# Reshaping a nanobody against NifZ

Our target is NifZ from Magnetospirillum gryphiswaldense: MVEAEASELYGPPAFEPGEKVHSIREIRNDGTYPGLAMGEFLIHRGDVGYVKSVGTYLNRFYVYAIDFVDRGMLVGMRTHEIESLEQPQ

We start from this nanobody, numbered sequentially like the target: EVQLVESGGGLVQPGGSLRLSCAASGGTSDSNIMGWFRQAPGKEREFVAAITLDTGKTAYADSVKGRFTISADNSKNTAYLQMNSLKPEDTAVYYCAKIRWIRFPDWGQGTLVTVSS

Folding the sequences together gives this model.
Amino acid sequence: MVEAEASELYGPPAFEPGEKVHSIREIRNDGTYPGLAMGEFLIHRGDVGYVKSVGTYLNRFYVYAIDFVDRGMLVGMRTHEIESLEQPQ
Amino acid sequence: EVQLVESGGGLVQPGGSLRLSCAASGGTSDSNIMGWFRQAPGKEREFVAAITLDTGKTAYADSVKGRFTISADNSKNTAYLQMNSLKPEDTAVYYCAKIRWIRFPDWGQGTLVTVSS
Repeated sequence: MVEAEASELYGPPAFEPGEKVHSIREIRNDGTYPGLAMGEFLIHRGDVGYVKSVGTYLNRFYVYAIDFVDRGMLVGMRTHEIESLEQPQ
Repeated sequence: EVQLVESGGGLVQPGGSLRLSCAASGGTSDSNIMGWFRQAPGKEREFVAAITLDTGKTAYADSVKGRFTISADNSKNTAYLQMNSLKPEDTAVYYCAKIRWIRFPDWGQGTLVTVSS
């Protein structure tokens, strides 16, 4: 049985608050993180963090507030920018 | 849904001052950061200033430090940008933002500031 493909919001979030994840993307400051200059790296691929909260953006997709504990930063991440470290491989 | 109402833009002479306001209303106020960005013609949008509403911590772009001051009135969900010693290079559309998540702000409509020598 194939799930509906309309938008992320027709299904539940892929990650839960408290879940351990890591980034699969290099993320640069687009200016929305005021503690660093624009264009500076915020998050490197492999950085570990924990889901603090989940919200919706533009009524189309989930945004996860990820607490990247070793960097001391709370950064918004899309579903396809992170992977669980708690799910079986 | 969050609505951002900007005011205070206009035409000013070099060395002059303007004060921008951005009131957030509607929806829930679950964001902790309000800020200002600007976009000059033919240029990318750039960060200007931000304030963390519950701590009062501020950040500024190097190009505006010492001239611009961001402040907030938490009781009104309003951020202010005091712009002093304005220069022609400050000419831009100024956008208020409420940042629920880093990278995913809610944007205002923008207000034009023109500094004409």

Every structure and outcome here is a computed prediction, and none has been measured at the bench.

## 1. Positions 52, 99, 102 and 105

Let's begin with T52→N, I99→K, I102→A and P105→L. The binder's T52 has no consistent partner. I99, I102 and P105 all rest against target T32. I102 also meets target Y33 and V75 and shares a backbone hydrogen bond with G76, while P105's backbone bonds to target Y57.

Judged against the starting design, this set confers improved predicted binding and becomes the current lead.

K99 now hydrogen-bonds to target T32 and lies against Y33. A102 keeps target Y33 and V75, L105 leans on target Y57, and N52 grazes target P34. Lysine plausibly suits this spot, offering an amine to a hydroxyl and a carbon chain to a ring. But the pose shifts too, and we cannot credit any one replacement.

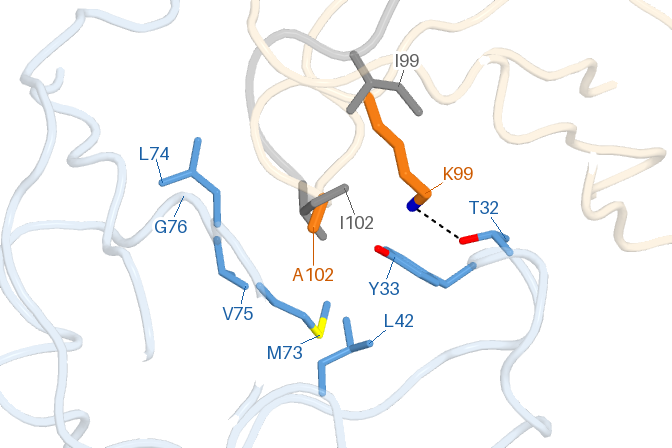
I102→A and I99→K near target T32, Y33 and V75, with old side chains gray, new ones orange and target residues blue. Dashes in these pictures mark polar contacts in a single prediction; the text counts only contacts that most of the models share.

## 2. Positions 58 and 99

Now take T58→V with K99→S. T58 only brushes target P34 and G35, while K99 holds target T32 and Y33.

This pair versus the current lead: weaker, by prediction.

V58 is as peripheral as the threonine was, but S99 makes no lasting contact. Serine is probably too short to reach lysine's partners.

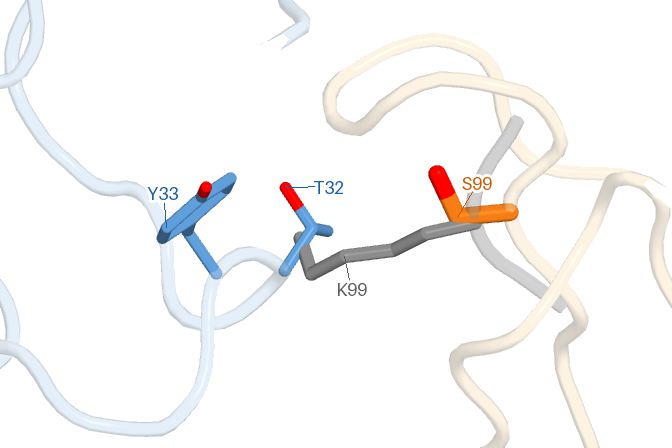
K99→S beside target T32 and Y33.

## 3. Positions 33 and 57

What about I33→T and K57→M? The binder's I33 sits against target Y33 and P34, and its K57 against target P34 and G35.

The short version: likely no change in binding, so the current lead stays.

T33 settles on target T32, M57 skims target G31 and T32, and the binder's A50 and A59 let go of target P34. That suggests the packing around P34 is replaceable.

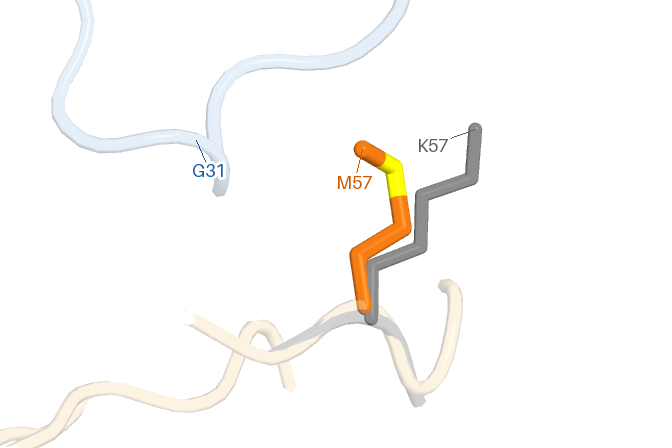
K57→M near target G31, with the old binder laid onto the new pose.

## 4. Positions 50, 51, 99 and 105

Here we combine A50→W, I51→M, K99→Y and L105→V. In CDR2, A50 rests on target P34, which I51 just reaches. In CDR3, K99 engages target T32 and Y33, and L105 meets target Y57.

Carrying these replacements, the nanobody is probably a far weaker binder than the current lead.

No reliable pose emerges, so we have no new contacts to read. Tryptophan may crowd a space that fitted alanine, and tyrosine lacks lysine's flexible, charged tip, but both are guesses.

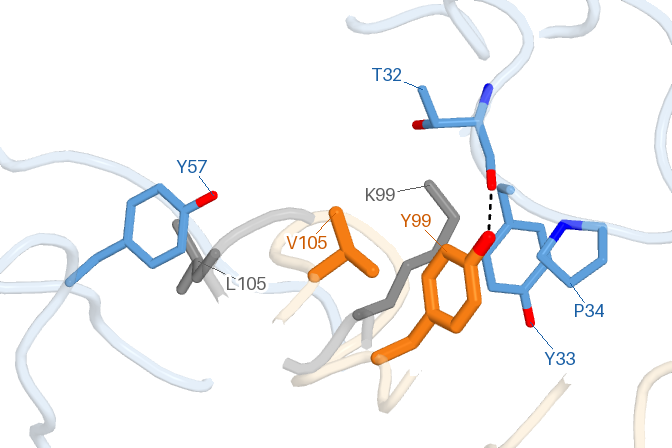
K99→Y and L105→V with target T32, Y33, P34 and Y57.

## 5. Positions 33, 50, 58 and 104

Consider I33→L, A50→E, T58→I and F104→M. The old residues all face one target loop: I33 at Y33 and P34, A50 at P34, T58 faintly at P34 and G35, and F104 at T32.

This mutant is one to drop; it is predicted to bind far worse.

The binder cannot be placed with confidence. Burying glutamate's charge against the target's proline could be costly, though the other replacements may matter as much.

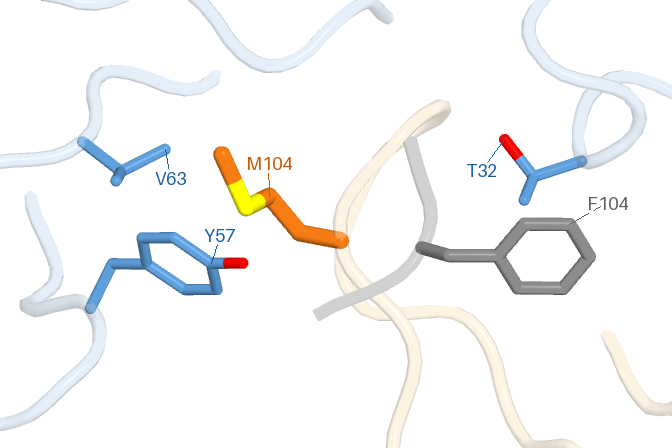
F104→M with target T32, Y57 and V63.

## 6. Positions 50 and 55

Next come A50→P and T55→D, both in CDR2. A50 lies against target P34, while T55 has no regular contact.

For this mutant, predicted affinity versus the current lead is higher, and we carry both replacements forward.

P50 rests on target T32, as does the binder's I33 now. The binder's K99 gains a salt bridge to target D30, which framework residue F47 also touches. D55 remains without a partner. Compact, rigid proline may seat the target loop so that the opposite charges meet, although we never see it apart from D55.

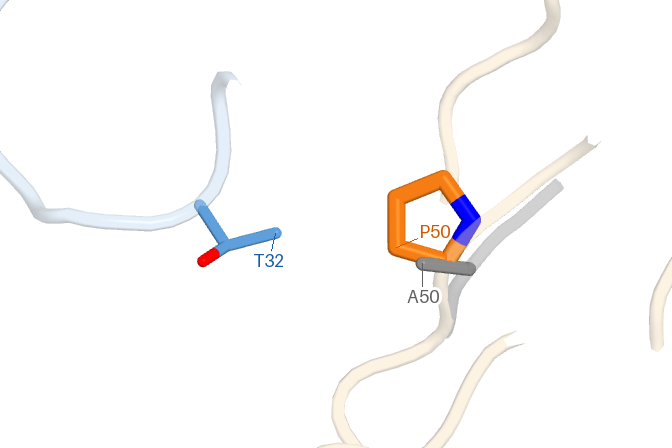
A50→P beside target T32, with the old binder laid onto the new pose.

## 7. Positions 100 and 101

Turn to CDR3, with R100→Y and W101→Y. R100 hydrogen-bonds to the backbone of target T56. W101 spreads across the target's strands, over G55, V63, Y64, A65, L74, V75 and G76, and pairs backbone to backbone with G76.

Judged against the current lead, these replacements confer greatly diminished predicted binding.

The pose shifts. Y101 keeps the backbone bond and packing with target A65, L74 and V75, while Y100 trades its hydrogen bond for contact with target V63 and G76. Two tyrosines apparently cannot stand in for an arginine and tryptophan's broad ring system.

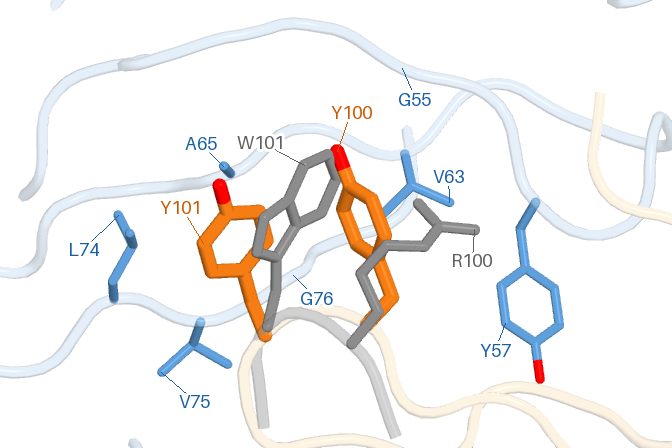
W101→Y and R100→Y with target V63, A65, L74, V75 and G76.

## 8. Positions 103 and 105

Now try R103→Q and L105→Y. R103 forms a salt bridge with target E81, bonds to the G76 backbone and lies along I27, V75 and G76, though near the target's positive R25. L105 touches target Y57 and V63.

This pair versus the current lead: much weaker, as modelled.

There is no trustworthy pose. Glutamine would remove any repulsion from R25, but also the salt bridge, perhaps a poor trade. Tyrosine may also be too bulky for leucine's place.

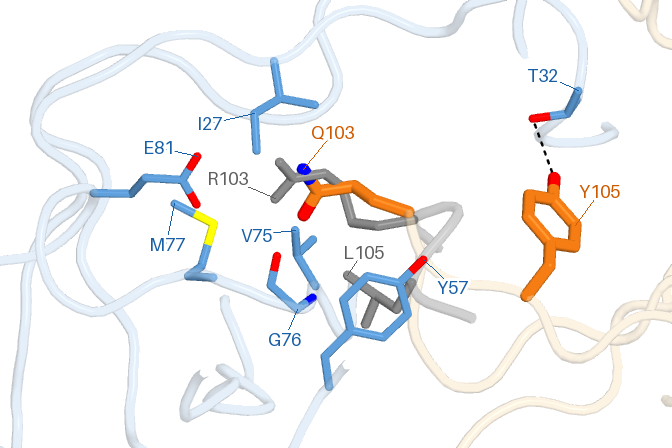
R103→Q and L105→Y with target I27, Y57, G76 and E81.

## 9. Positions 33 and 101

This mutant carries I33→Y and W101→L. I33 touches target T32, and W101 covers the target's strands.

In short: likely far worse binding than the current lead.

The binder's Y33 still meets target T32. L101 keeps the backbone bond but covers only target A65, L74 and G76. The pose shifts, bringing binder F104 onto target Y57, V63 and G76. Together with the tyrosine result, this suggests position 101 needs breadth as well as hydrophobicity, though neither mutant isolates it.

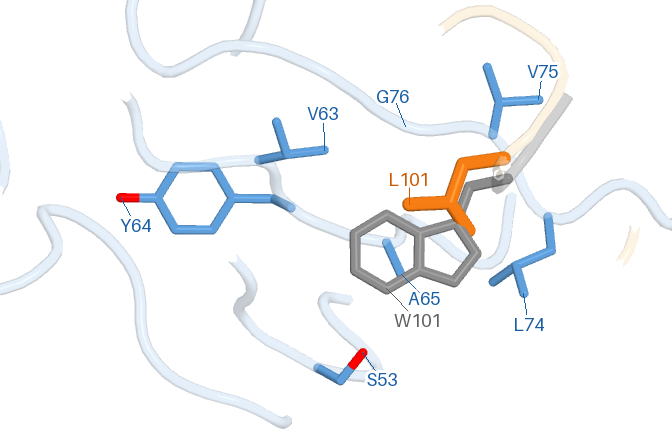
W101→L with target V63, A65, L74 and G76.

## 10. Positions 99 and 104

Suppose we make K99→H and F104→Q. K99 has its salt bridge to target D30 and hydrogen bond to T32, while F104 only skirts target D30 and Y57.

Carrying this pair, the nanobody probably binds much more weakly than the current lead.

Its placement is too uncertain to interpret. Histidine is shorter than lysine and mostly neutral, so a lost salt bridge is one plausible cause; removing the aromatic ring at 104 is another.

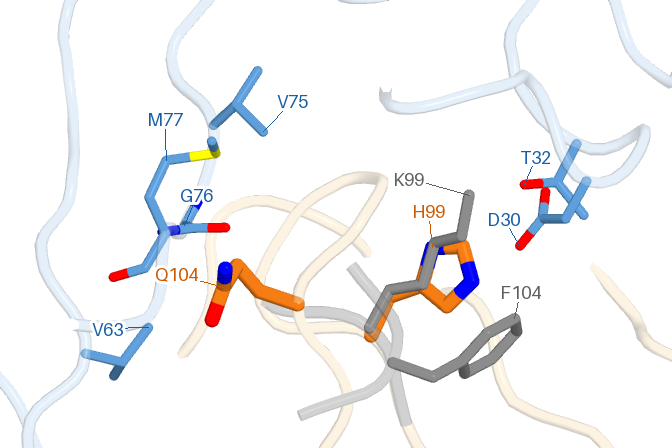
K99→H and F104→Q with target D30, T32 and V63, the mutant laid onto the earlier design's pose.

## 11. Position 104

Here is a single replacement, F104→W. Recall that this phenylalanine makes only glancing contact with target D30 and Y57.

This mutant is a keeper; it is expected to bind better and becomes the current lead.

W104 hydrogen-bonds to target D30, and this time the credit belongs to one replacement. The likely reason is that tryptophan stays aromatic while adding a ring NH, a donor for the carboxylate that phenylalanine cannot offer.

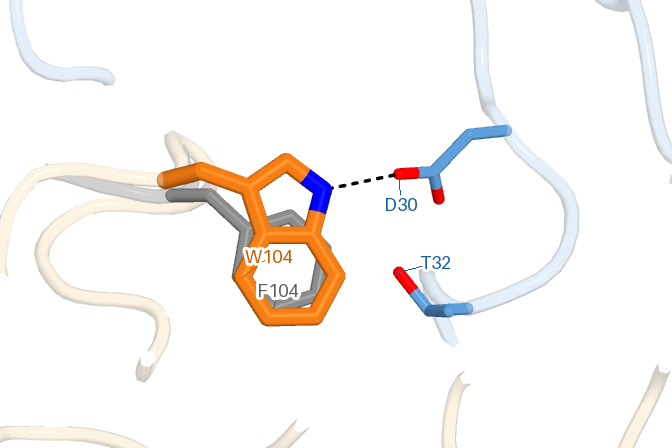
F104→W beside target D30 and T32.

## 12. Positions 100, 101, 103 and 105

Now combine R100→G, W101→Y, R103→E and L105→M. R100 bonds to target T56, W101 spans the strands, R103 pairs with target E81, and L105 meets target Y57 and V63.

For this mutant, computed affinity versus the current lead is far lower.

We get no dependable structure. Glutamate at 103 would presumably repel target E81, while glycine could loosen CDR3 and tyrosine shrink its footprint.

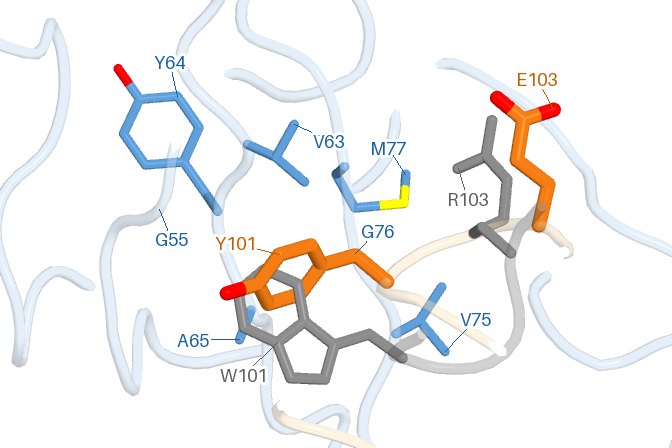
W101→Y and R103→E with target V63, A65, V75 and G76.

## 13. Positions 99, 101, 104 and 105

Take K99→R, W101→L, W104→L and L105→W. K99 and W104 both engage target D30, W101 lies across the strands, and L105 sits against target Y57 and V63.

Judged against the current lead, this set confers sharply diminished binding in the prediction.

No convincing pose is available to explain it. Arginine preserves the charge at 99, but the leucines give up a broad surface and a hydrogen-bond donor. A tryptophan at 105 seemingly cannot compensate.

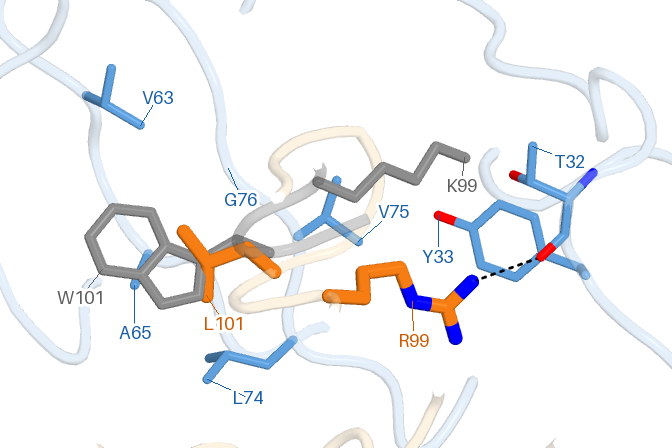
W101→L and K99→R with target T32, Y33, V63 and L74.

## 14. Positions 99, 100, 102 and 104

What happens with K99→F, R100→K, A102→P and W104→R? K99 bonds to target D30 and T32, R100 to target T56 and W104 to target D30, while A102 tucks against target Y33.

This set versus the current lead: predicted to be far weaker.

The binder adopts a different pose. F99 lands on target A65, L74, V75 and G76, where the current lead puts W101. K100 and P102 find no stable partners, and R104 merely grazes target T32. Losing the polar links to D30 may have unseated CDR3, as might proline's backbone constraint.

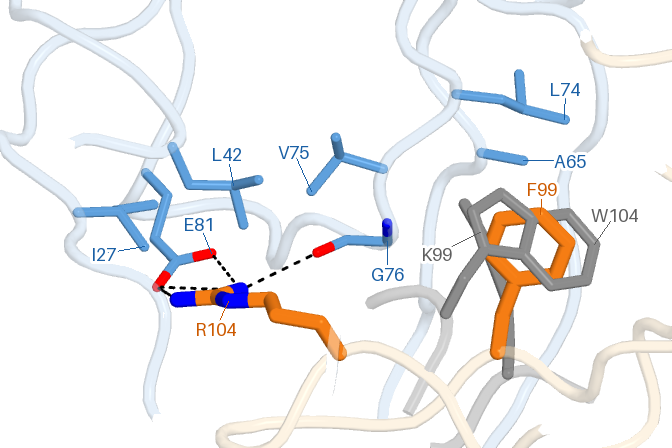
K99→F and W104→R with target A65, L74, V75 and G76, the old binder laid onto the new pose.

## 15. Positions 33, 99, 101 and 102

Next we have I33→L, K99→H, W101→G and A102→L. I33 touches target T32, K99 holds target D30 and T32, W101 covers the strands, and A102 meets target Y33.

Carrying these, the nanobody is probably a much poorer binder than the current lead.

The pose is unresolved. Glycine removes the entire tryptophan side chain, which makes it a natural suspect, but histidine at 99 could contribute too.

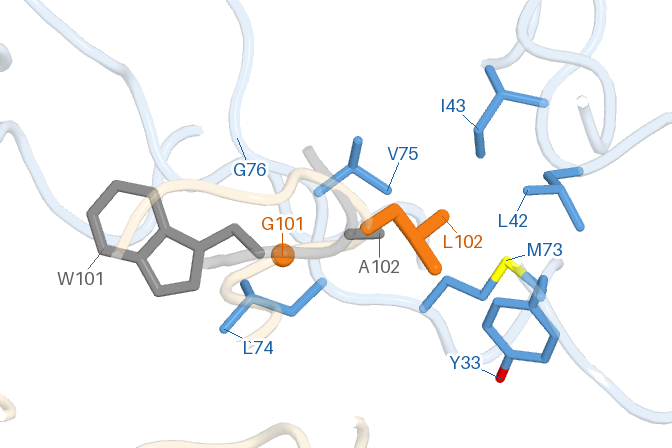
W101→G and A102→L with target Y33, L74, V75 and G76.

## 16. Positions 50 and 104

Consider P50→H with W104→R. P50 rests against target T32, and W104 hydrogen-bonds to target D30.

This mutant is one to drop; its modelled binding is far worse.

You might expect arginine to welcome an aspartate, yet no credible pose appears. Its flexibility may make it a poor substitute for a rigid ring, or histidine may crowd target T32. We cannot separate the two.

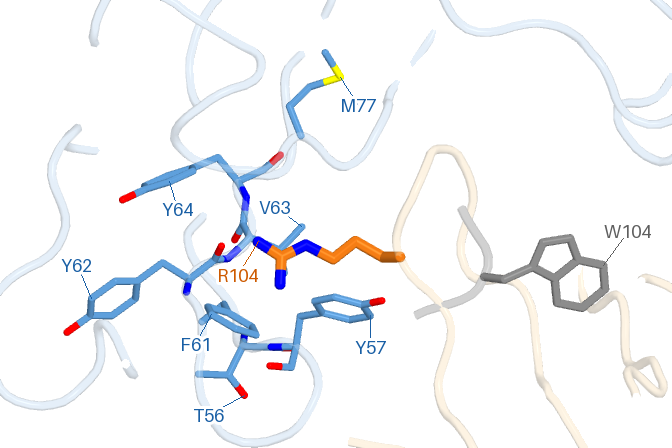
W104→R with target T56, Y57 and V63, the mutant laid onto the earlier design's pose.

## What NifZ wants from a binder

Our best design is mutant 11, carrying A50→P, T52→N, T55→D, I99→K, I102→A, F104→W and P105→L. It has a confidently modelled interface and is predicted to bind far better than the starting nanobody.

Here is its sequence: EVQLVESGGGLVQPGGSLRLSCAASGGTSDSNIMGWFRQAPGKEREFVAPINLDDGKTAYADSVKGRFTISADNSKNTAYLQMNSLKPEDTAVYYCAKKRWARWLDWGQGTLVTVSS

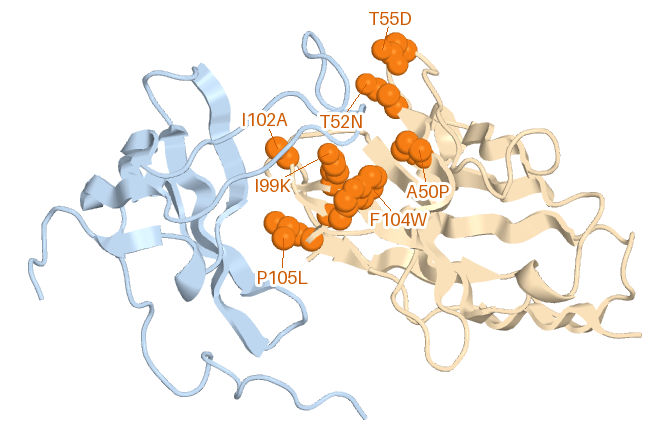
The whole final complex, with the target pale blue, the binder pale orange and side chains that differ from the start as orange spheres.

So what do the predictions favor? They favor an interface carried by CDR3. Against the target's strands, that means a broad tryptophan at 101, its backbone paired with target G76, and leucine at 105 against target Y57 and V63. Arginine at 100 reaches the backbone of target T56, and arginine at 103 meets target E81.

Against the target's loop, they favor lysine at 99 for target D30 and T32, and an aromatic hydrogen-bond donor, tryptophan, at 104. The binder's I33 and P50 supply nonpolar packing on target T32, and small A102 fits beside target Y33.

They disfavor mutants that shrink 101, replace lysine at 99, remove the positive charge at 103, or put bulk or charge at 50. Only F104→W is tested alone, so treat the other preferences as inferences from combined replacements.